Designing a nanobody against Vps25

The target is vacuolar protein-sorting-associated protein 25 (Vps25) from Schizosaccharomyces: MRVPSIYNFPPFFTRQLNDNTWHSQKAAWQMWILLWCRENRQTSITINPELLESSLLHNSTIHRTLPLSVFREIVEDMVKQNLAEWTEKRNPKDVFWVYWRSISEWGNMILKWLSDMGREGSICTFYELQEQYKEVDCLDEVLLHKVLELLMKKGNIELMKGSSGKYSGFKVLKA

The starting nanobody, numbered sequentially rather than by an antibody scheme: DVQLVESGGGLVQPGGSLRLSCAASESISMYTIMAWYRQGPGEQRELVAVIFSTGRTVYADSVKGRFTISRDNAKNMVYLLMSNLRPEDTAVYYCNRGIGEPWGQGTQVTVSS

A model of the two together, with the target as the first chain:
């Protein structure tokens, strides 16, 4: 994976005190987080001590690591900018979705796939969708449900419950 | 994937202005980030400007106060208005979603002293 040149600049790993410099640093970290998640096909991150050993926060070449407190500050701003979303509603918040593709973009990809495969009028399970359209297999169950809820709200599908009482499929109305 | 096509580059005198355009093959309203990068001869591609879906903008220090990024979601266009151009702004300029590959051809900006 090709890293941006600033990732090899040691001061990048120290929270800058000047507000203008900090805003630029924060944006660069957010761009790196998005790129890293896309390259690893990872739609969520858990904030825990093990993250400090990951190639996301730790540069082994220059021996620098971003502190978790600074990382949390960056993530809170990502949430305000709609680049991320906490999965938990109450503290502690440790798990967040990373929107290197937005919910709308994921939805549009699914609609295009349904159209290309001639699925209008048919029923598709969540399992079948992710087995047949591998591009979306990185979406966890909750995130997939959020994407499909957007499509239902737009009138493209109707969500369907399985025997367990949980949503597990959908009928394609208009792709 | 989306195709992003840059245009509007050219030869300009120091102190001059150019407006770069980036045409998208699909709706850009879905994108959380749009960005401009540039690459000078023998250099790595560097971030120039970012615009978030919220409308917030961020600029490289070297271009602050001289460059303005904007987006027009209705036209699927991203722009970079460049003013008070300097020879060191000479580069190929690329628009991108900020998440890496693929890159387009870019548009050449040459500021001749």
């Amino acid at each position: 994976m090709r890293v941006p040149s600033i990732y090899n600049f040691p001061p990048f790993f120290t929270r800058q005190l000047n507000d203008n410099t900090w805003h630029s640093q924060k944006a660069a970290w957010q761009m790196w987080i998005l790129l890293w998640c896309r390259e690893n096909r990872q739609t969520s991150i858990t904030i825990n001590p093990e993250l400090l050993e990951s190639s996301l926060l730790h540069n082994s070449t220059i021996h620098r690591t971003l502190p978790l407190s600074v990382f949390r500050e960056i993530v809170e701003d990502m949430v305000k900018q709609n680049l991320a979303e906490w999965t938990e509603k109450r503290n502690p918040k440790d798990v967040f979705w990373v929107y290197w593709r937005s919910i709308s973009e994921w939805g549009n990809m699914i609609l295009k796939w349904l159209s290309d495969m001639g699925r209008e009028g048919s029923i598709c399970t969540f399992y079948e969708l992710q087995e047949q359209y591998k591009e979306v297999d990185c979406l966890d169950e909750v995130l997939l449900h959020k994407v499909l809820e957007l499509l239902m709200k737009k009138g493209n599908i109707e969500l369907m419950k399985g025997s367990s009482g949980k949503y597990s499929g959908f009928k394609v109305l208009k792709a | 994937d989306v195709q992003l096509v840059e245009s509007g580059g050219g030869l300009v005198q120091p102190g001059g202005s150019l407006r770069l355009s980036c045409a998208a093959s699909e709706s850009i309203s879905m994108y959380t980030i749009m960005a401009w990068y540039r690459q000078g001869p023998g250099e790595q591609r560097e971030l120039v400007a970012v615009i978030f879906s919220t409308g917030r903008t961020v600029y490289a220090d070297s271009v602050k106060g001289r460059f303005t990024i904007s987006r027009d979601n209705a036209k699927n266009m991203v722009y970079l208005l460049m003013s008070n151009l300097r020879p060191e702004d000479t580069a190929v300029y690329y628009c991108n979603r900020g998440i890496g590959e693929p890159w387009g051809q870019g548009t050449q900006v040459t500021v001749s002293s």

Every structure and outcome here is a computer prediction of the interface, not a laboratory measurement.

1. The first candidate carries S53R in CDR2, where the binder's Ser53 only grazes the target's Gln81 and Asn82. The mutation is expected to hurt badly, so the starting design remains the incumbent. No reliable binding pose emerges, but a long, charged arginine may be hard to accommodate where a small serine sat.

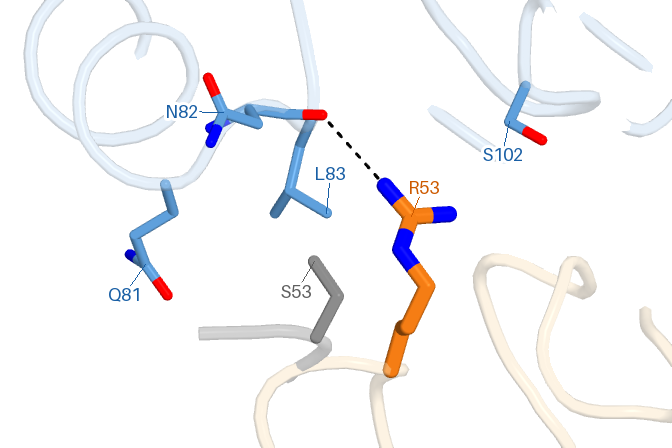
S53R beside target Gln81, Asn82, Leu83 and Ser102, with the old side chain in gray, the new one in orange and target residues in blue. The close-ups each come from a single predicted structure, whose polar contacts are dashed; some don't hold up in repeat predictions, and the text doesn't count them.

2. T54S removes a methyl group from CDR2's Thr54, which hydrogen-bonds to the target's Gln81 and rests against it. This is expected to hurt. Serine keeps both interactions, yet the binder's CDR3 loses backbone hydrogen bonds involving target Trp100 and Arg38. Threonine's branch may help hold the nanobody in register, though the local contacts do not explain the loss.

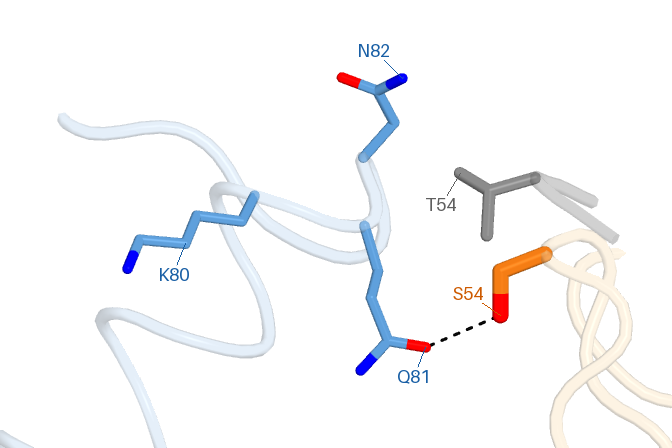
T54S with target Lys80, Gln81 and Asn82.

3. In CDR1, T32P replaces a threonine that leans on the target's Leu83 and hydrogen-bonds to the backbone of its Tyr99. The mutation is expected to help, and this candidate becomes the incumbent. Proline keeps the Leu83 contact and gives up the hydrogen bond. Its ring restricts the backbone, so a stiffer CDR1 may be worth more than the lost bond.

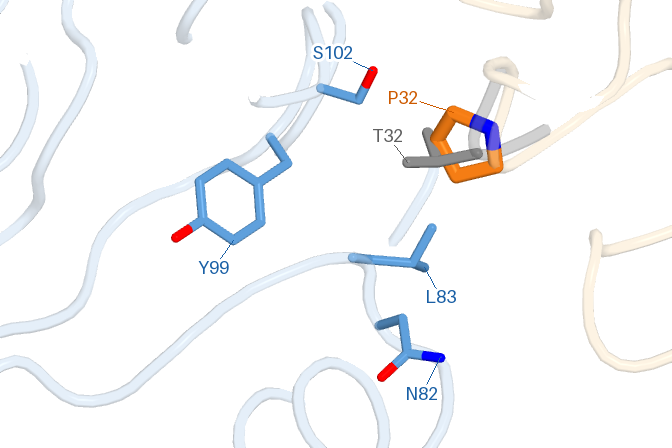
T32P with target Asn82, Leu83, Tyr99 and Ser102.

4. M30I changes CDR1's Met30, which lies against target Ser104 and Glu105 and makes a backbone hydrogen bond to Ser102. No real difference is expected, and the incumbent stands. Isoleucine reproduces all of these contacts, which suggests that the site does not depend on methionine's length or sulfur.

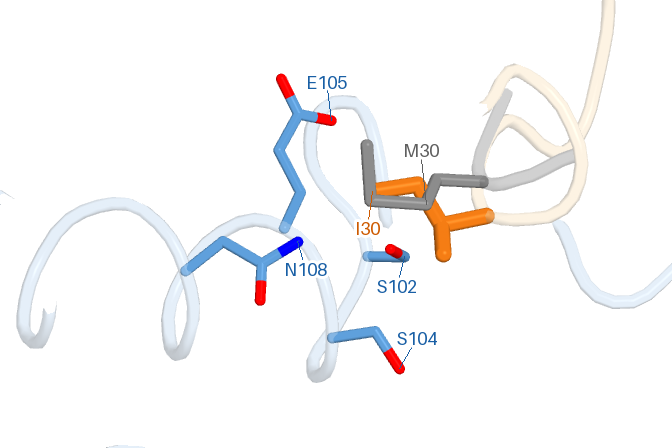
M30I with target Ser102, Ser104, Glu105 and Asn108.

5. F52L swaps an aromatic side chain for an aliphatic one in CDR2, where Phe52 touches target Ala27 and Leu83. It is expected neither to help nor to hurt, and is not kept. The nanobody shifts, bringing Leu52 against target Met31. The binder's Pro32 moves from target Leu83 to Trp100, its Ile33 reaches Leu35, and its framework Leu47 meets Pro4. These gains seem to balance the losses, which include the hydrogen bond to target Ser102.

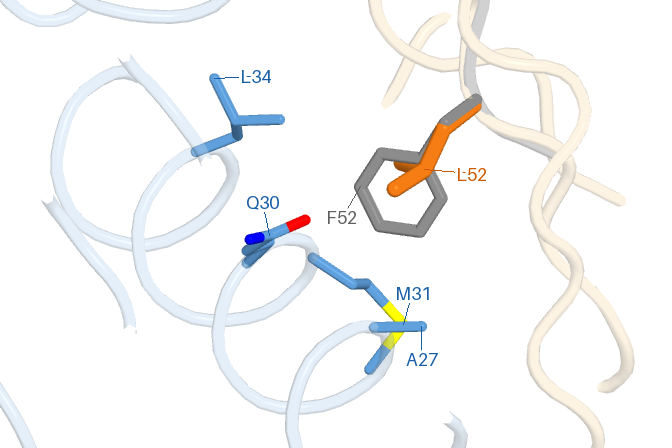
F52L with target Ala27, Gln30, Met31 and Leu34, the old binder overlaid on the new pose.

6. S53R returns, now on the design containing Pro32, whose Ser53 just brushes target Gln81. Again it is expected to hurt severely, and again no dependable pose is found. The same result in two backgrounds suggests that arginine itself suits this position poorly.

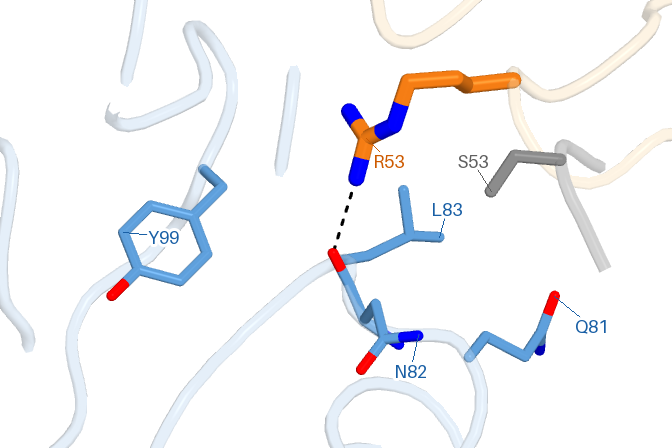
S53R with target Gln81, Asn82, Leu83 and Tyr99.

7. This candidate combines F52N/S53E/E101D. In CDR2, Phe52 contacts target Ala27 and Leu83 while Ser53 skims Gln81; in CDR3, Glu101 makes a backbone hydrogen bond to target Arg38. Together the mutations are expected to hurt greatly, and the complex cannot be modelled with confidence. Placing polar and charged groups by a partly hydrophobic surface is a plausible cause, but no single mutation can be blamed.

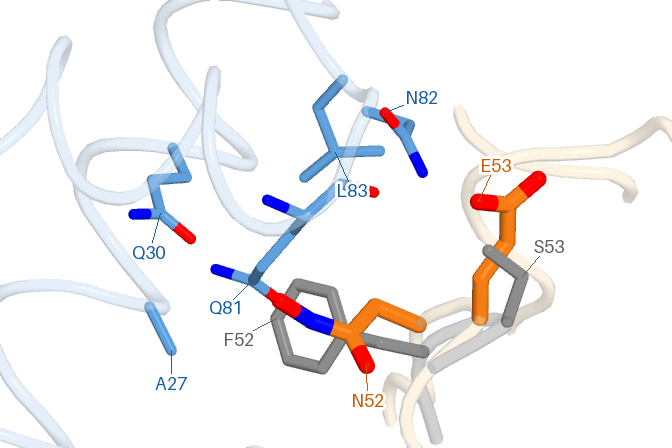
F52N/S53E with target Ala27, Gln30, Gln81, Asn82 and Leu83.

8. I33L moves the branch point of a CDR1 side chain that sits against the target's hydrophobic Met31, Leu34 and Leu83. It is expected to help, and joins T32P in the incumbent. Leu33 keeps only the Met31 contact, while the binder's Arg56 gains a hydrogen bond to target His23. The contacts do not readily explain the improvement; leucine's shape may let the surrounding surfaces settle better.

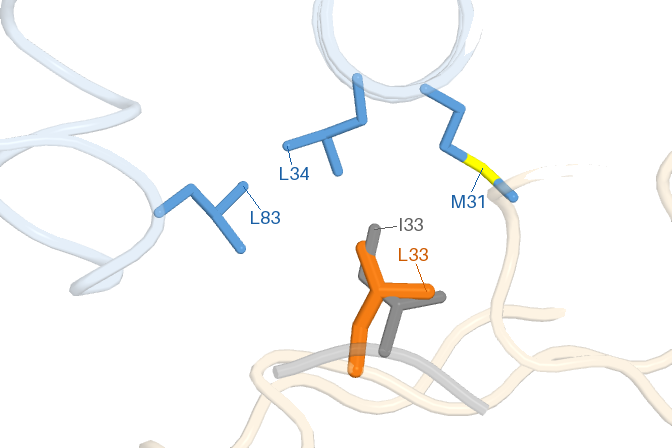
I33L with target Met31, Leu34 and Leu83.

9. M30I/F52L/I99F alters all three CDRs. Met30 touches target Ser104 and Glu105 and bonds through its backbone to Ser102, and Phe52 rests on target Leu83. Ile99 contacts target Leu34, Arg38 and Trp100, with a backbone hydrogen bond to Arg38. The combination is expected to help greatly, and all three mutations enter the incumbent. In a shifted pose, Phe99 lies against target Arg38, Trp100 and Arg101, Ile30 touches only Glu105, and Leu52 makes just glancing contacts. The binder's Leu33 now reaches target Leu34 and Leu35 as well as Met31, and its Pro32 trades Leu83 for Trp100. An aromatic ring suits tryptophan and the flat faces of arginines, so Phe99 is an appealing explanation. Although M30I and F52L were each neutral earlier, I99F is never tested alone, and the credit belongs to the set.

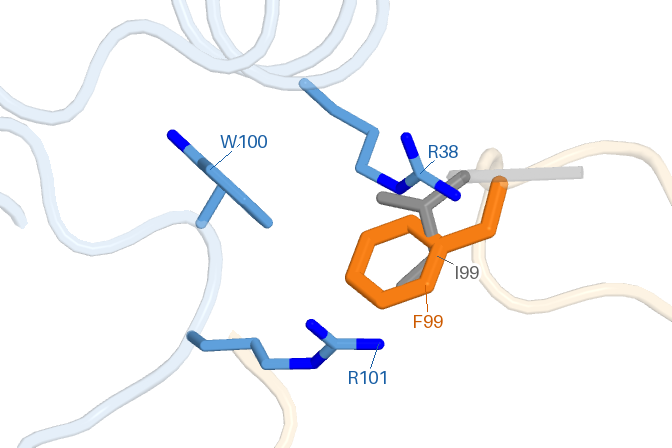
I99F with target Arg38, Trp100 and Arg101, the old binder overlaid on the new pose.

10. L33V shortens the CDR1 residue that spans Met31, Leu34 and Leu35 on a target helix. This is expected to hurt a great deal. Valine reaches only Leu34, and the binder's Phe99 leaves target Arg101 for Leu34 and Leu35. The smaller side chain probably underfills the hydrophobic patch, and Phe99 does not make up for it.

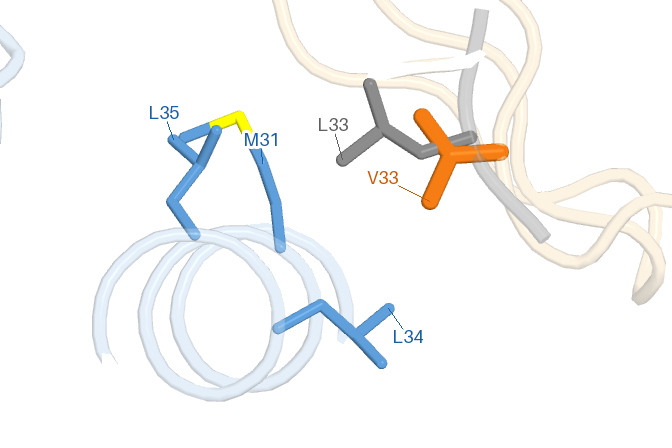
L33V with target Met31, Leu34 and Leu35.

11. R56V replaces CDR2's Arg56, which forms a salt bridge with target Asp77, hydrogen-bonds to Gln30 and lies along Ala27 and Gln81, close to the like-charged Lys26. The candidate is expected to hurt binding substantially. Valine does little more than graze Ala27. Arginine's reach and polar bonds apparently outweigh any repulsion from the lysine.

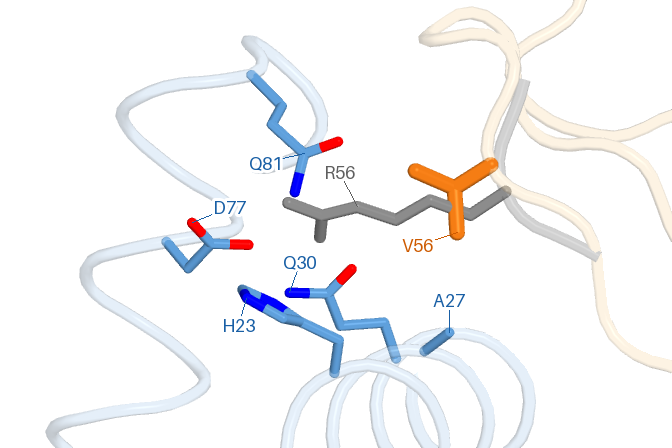
R56V with target His23, Ala27, Gln30, Asp77 and Gln81.

12. T54Q lengthens Thr54 in CDR2, which now nestles against target Gln81 and Leu83. It too is expected to hurt badly. Glutamine touches only Gln81, while the binder's Leu33 loses target Met31 and Leu35 and its Leu47 loses Pro4. With serine also unfavorable, the position seems to prefer threonine's compact, branched shape.

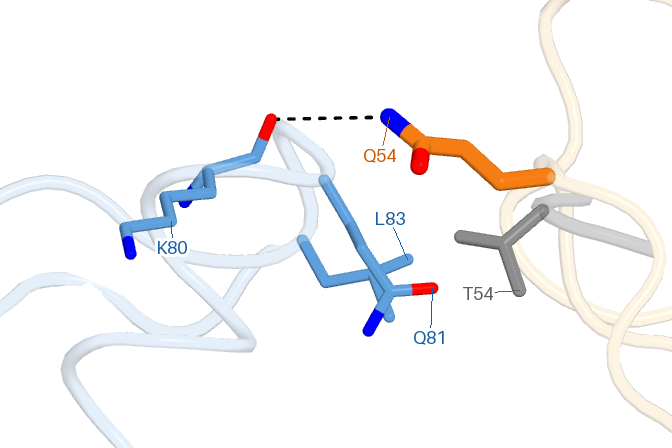
T54Q with target Lys80, Gln81 and Leu83.

13. Next comes Y31K/R97G/F99Y. CDR1's Tyr31 rests on target Glu105. In CDR3, Arg97 forms a salt bridge with that glutamate, near the like-charged Arg101, and Phe99 contacts target Arg38, Trp100 and Arg101. The trio is expected to hurt heavily. Lys31 takes over the salt bridge, Gly97 makes no lasting contact, and the binder's new Tyr99 keeps Arg38 and Trp100 while making a backbone hydrogen bond with Arg101. Glycine may loosen CDR3, or the hydroxyl may fit poorly, but these effects cannot be separated.

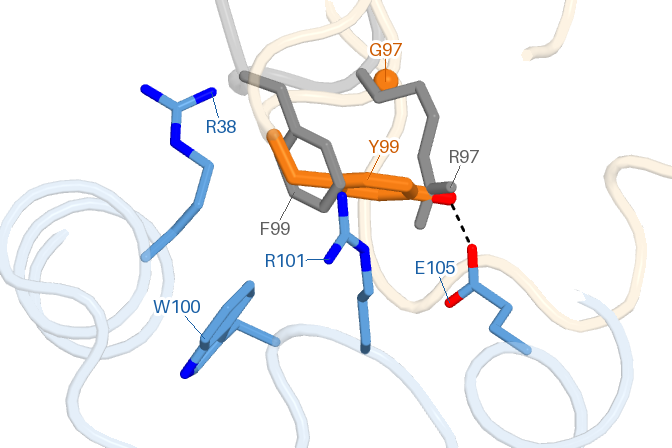
R97G/F99Y with target Arg38, Trp100, Arg101 and Glu105.

14. P32T restores the original CDR1 residue in place of the proline that touches target Trp100. The reversal is expected to hurt. Threonine contacts target Leu34 and Tyr99 and regains its hydrogen bond to the latter's backbone, but the neighboring Leu33 loses target Met31. Proline is thus favored in two backgrounds, perhaps because it holds the loop in a useful shape.

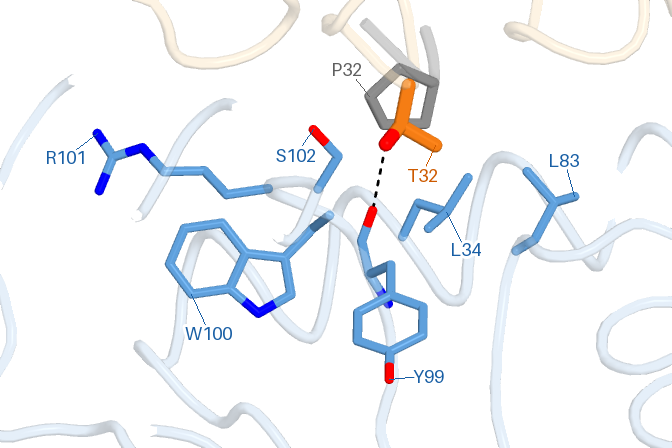
P32T with target Leu34, Leu83, Tyr99, Trp100, Arg101 and Ser102.

15. L52R introduces a charge in CDR2, where Leu52 is in light contact with target Ala27, Gln30, Met31, Leu34 and Leu83. The mutation is expected to hurt severely, leaving no credible pose. These neighbors are mostly nonpolar and none is acidic, so arginine would probably be buried without a partner. Even a position with faint contacts can be selective.

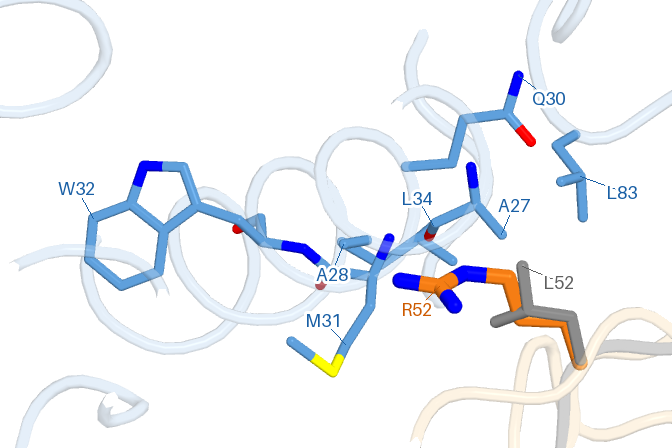
L52R with target Ala27, Ala28, Gln30, Met31, Trp32, Leu34 and Leu83, the variant overlaid on the earlier design's pose.

16. P32V/T54G/R56S changes CDR1 and CDR2 together. Pro32 touches target Trp100, Thr54 touches Gln81 and Leu83, and Arg56 bonds to Asp77 and Gln30. These mutations are expected to hurt, and the incumbent stays. Val32 finds target Leu34, Leu83 and Ser102, but Gly54 and Ser56 hardly reach the surface, and the binder's Leu33 loses its whole hydrophobic patch. Any of these losses could contribute. The contacts do not show why the setback is milder than with R56V alone.

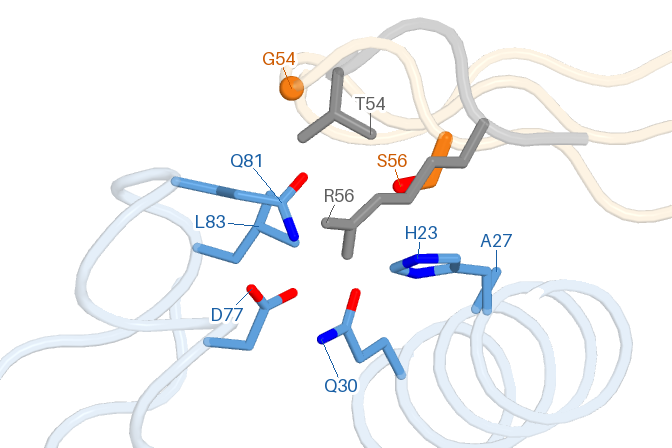
T54G/R56S with target His23, Ala27, Gln30, Asp77, Gln81 and Leu83.

17. L33F puts an aromatic ring in CDR1, where Leu33 meets target Met31, Leu34 and Leu35. It is expected to hurt greatly, and no trustworthy pose results. The ring is probably too bulky or rigid. Since valine and isoleucine also trail leucine, shape appears to matter here beyond hydrophobicity alone.

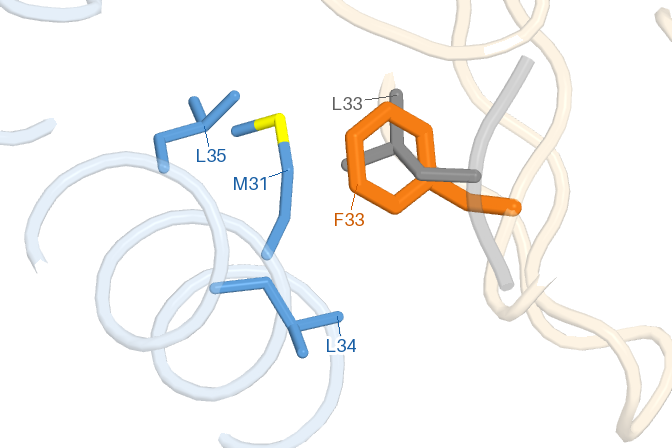
L33F with target Met31, Leu34 and Leu35.

The best design overall is candidate 9, which carries M30I/T32P/I33L/F52L/I99F. Its interface is modelled with confidence, and it is predicted to bind far better than the starting nanobody.

Its sequence is: DVQLVESGGGLVQPGGSLRLSCAASESISIYPLMAWYRQGPGEQRELVAVILSTGRTVYADSVKGRFTISRDNAKNMVYLLMSNLRPEDTAVYYCNRGFGEPWGQGTQVTVSS

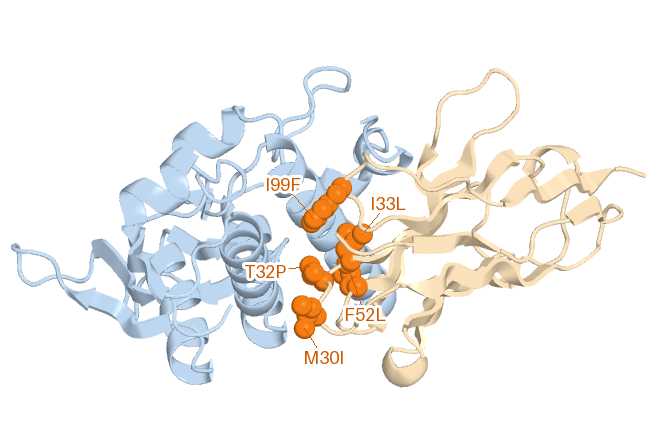
The final complex, with the target in pale blue, the binder in pale orange and the side chains that differ from the start as orange spheres.

Against this target, the predictions favor a closely fitted hydrophobic center with polar contacts around it. The target's helical patch of Met31, Leu34 and Leu35 is best served by leucine at binder position 33, preceded by a proline at 32 that touches target Trp100. Binder Leu47, Val50 and Val58 also gather around target Met31. Phenylalanine at binder position 99, against target Arg38, Trp100 and Arg101, belongs to the best combination, though its separate contribution is unknown.

Around this center, the predictions favor arginine at binder position 56, reaching target Asp77 and Gln30, and threonine at 54, against target Gln81 and Leu83. The best design also retains Tyr31 and Arg97 at target Glu105, neither tested alone. Binder position 30 accepts methionine or isoleucine, and 52 accepts phenylalanine or leucine.

The changes to avoid, on these predictions, are arginine at 52 or 53, a smaller or aromatic side chain at 33, a shorter or longer one at 54, and loss of the arginine at 56. An extra hydrogen bond is not enough to justify a mutation: the favored designs give up several, apparently in exchange for a better overall fit.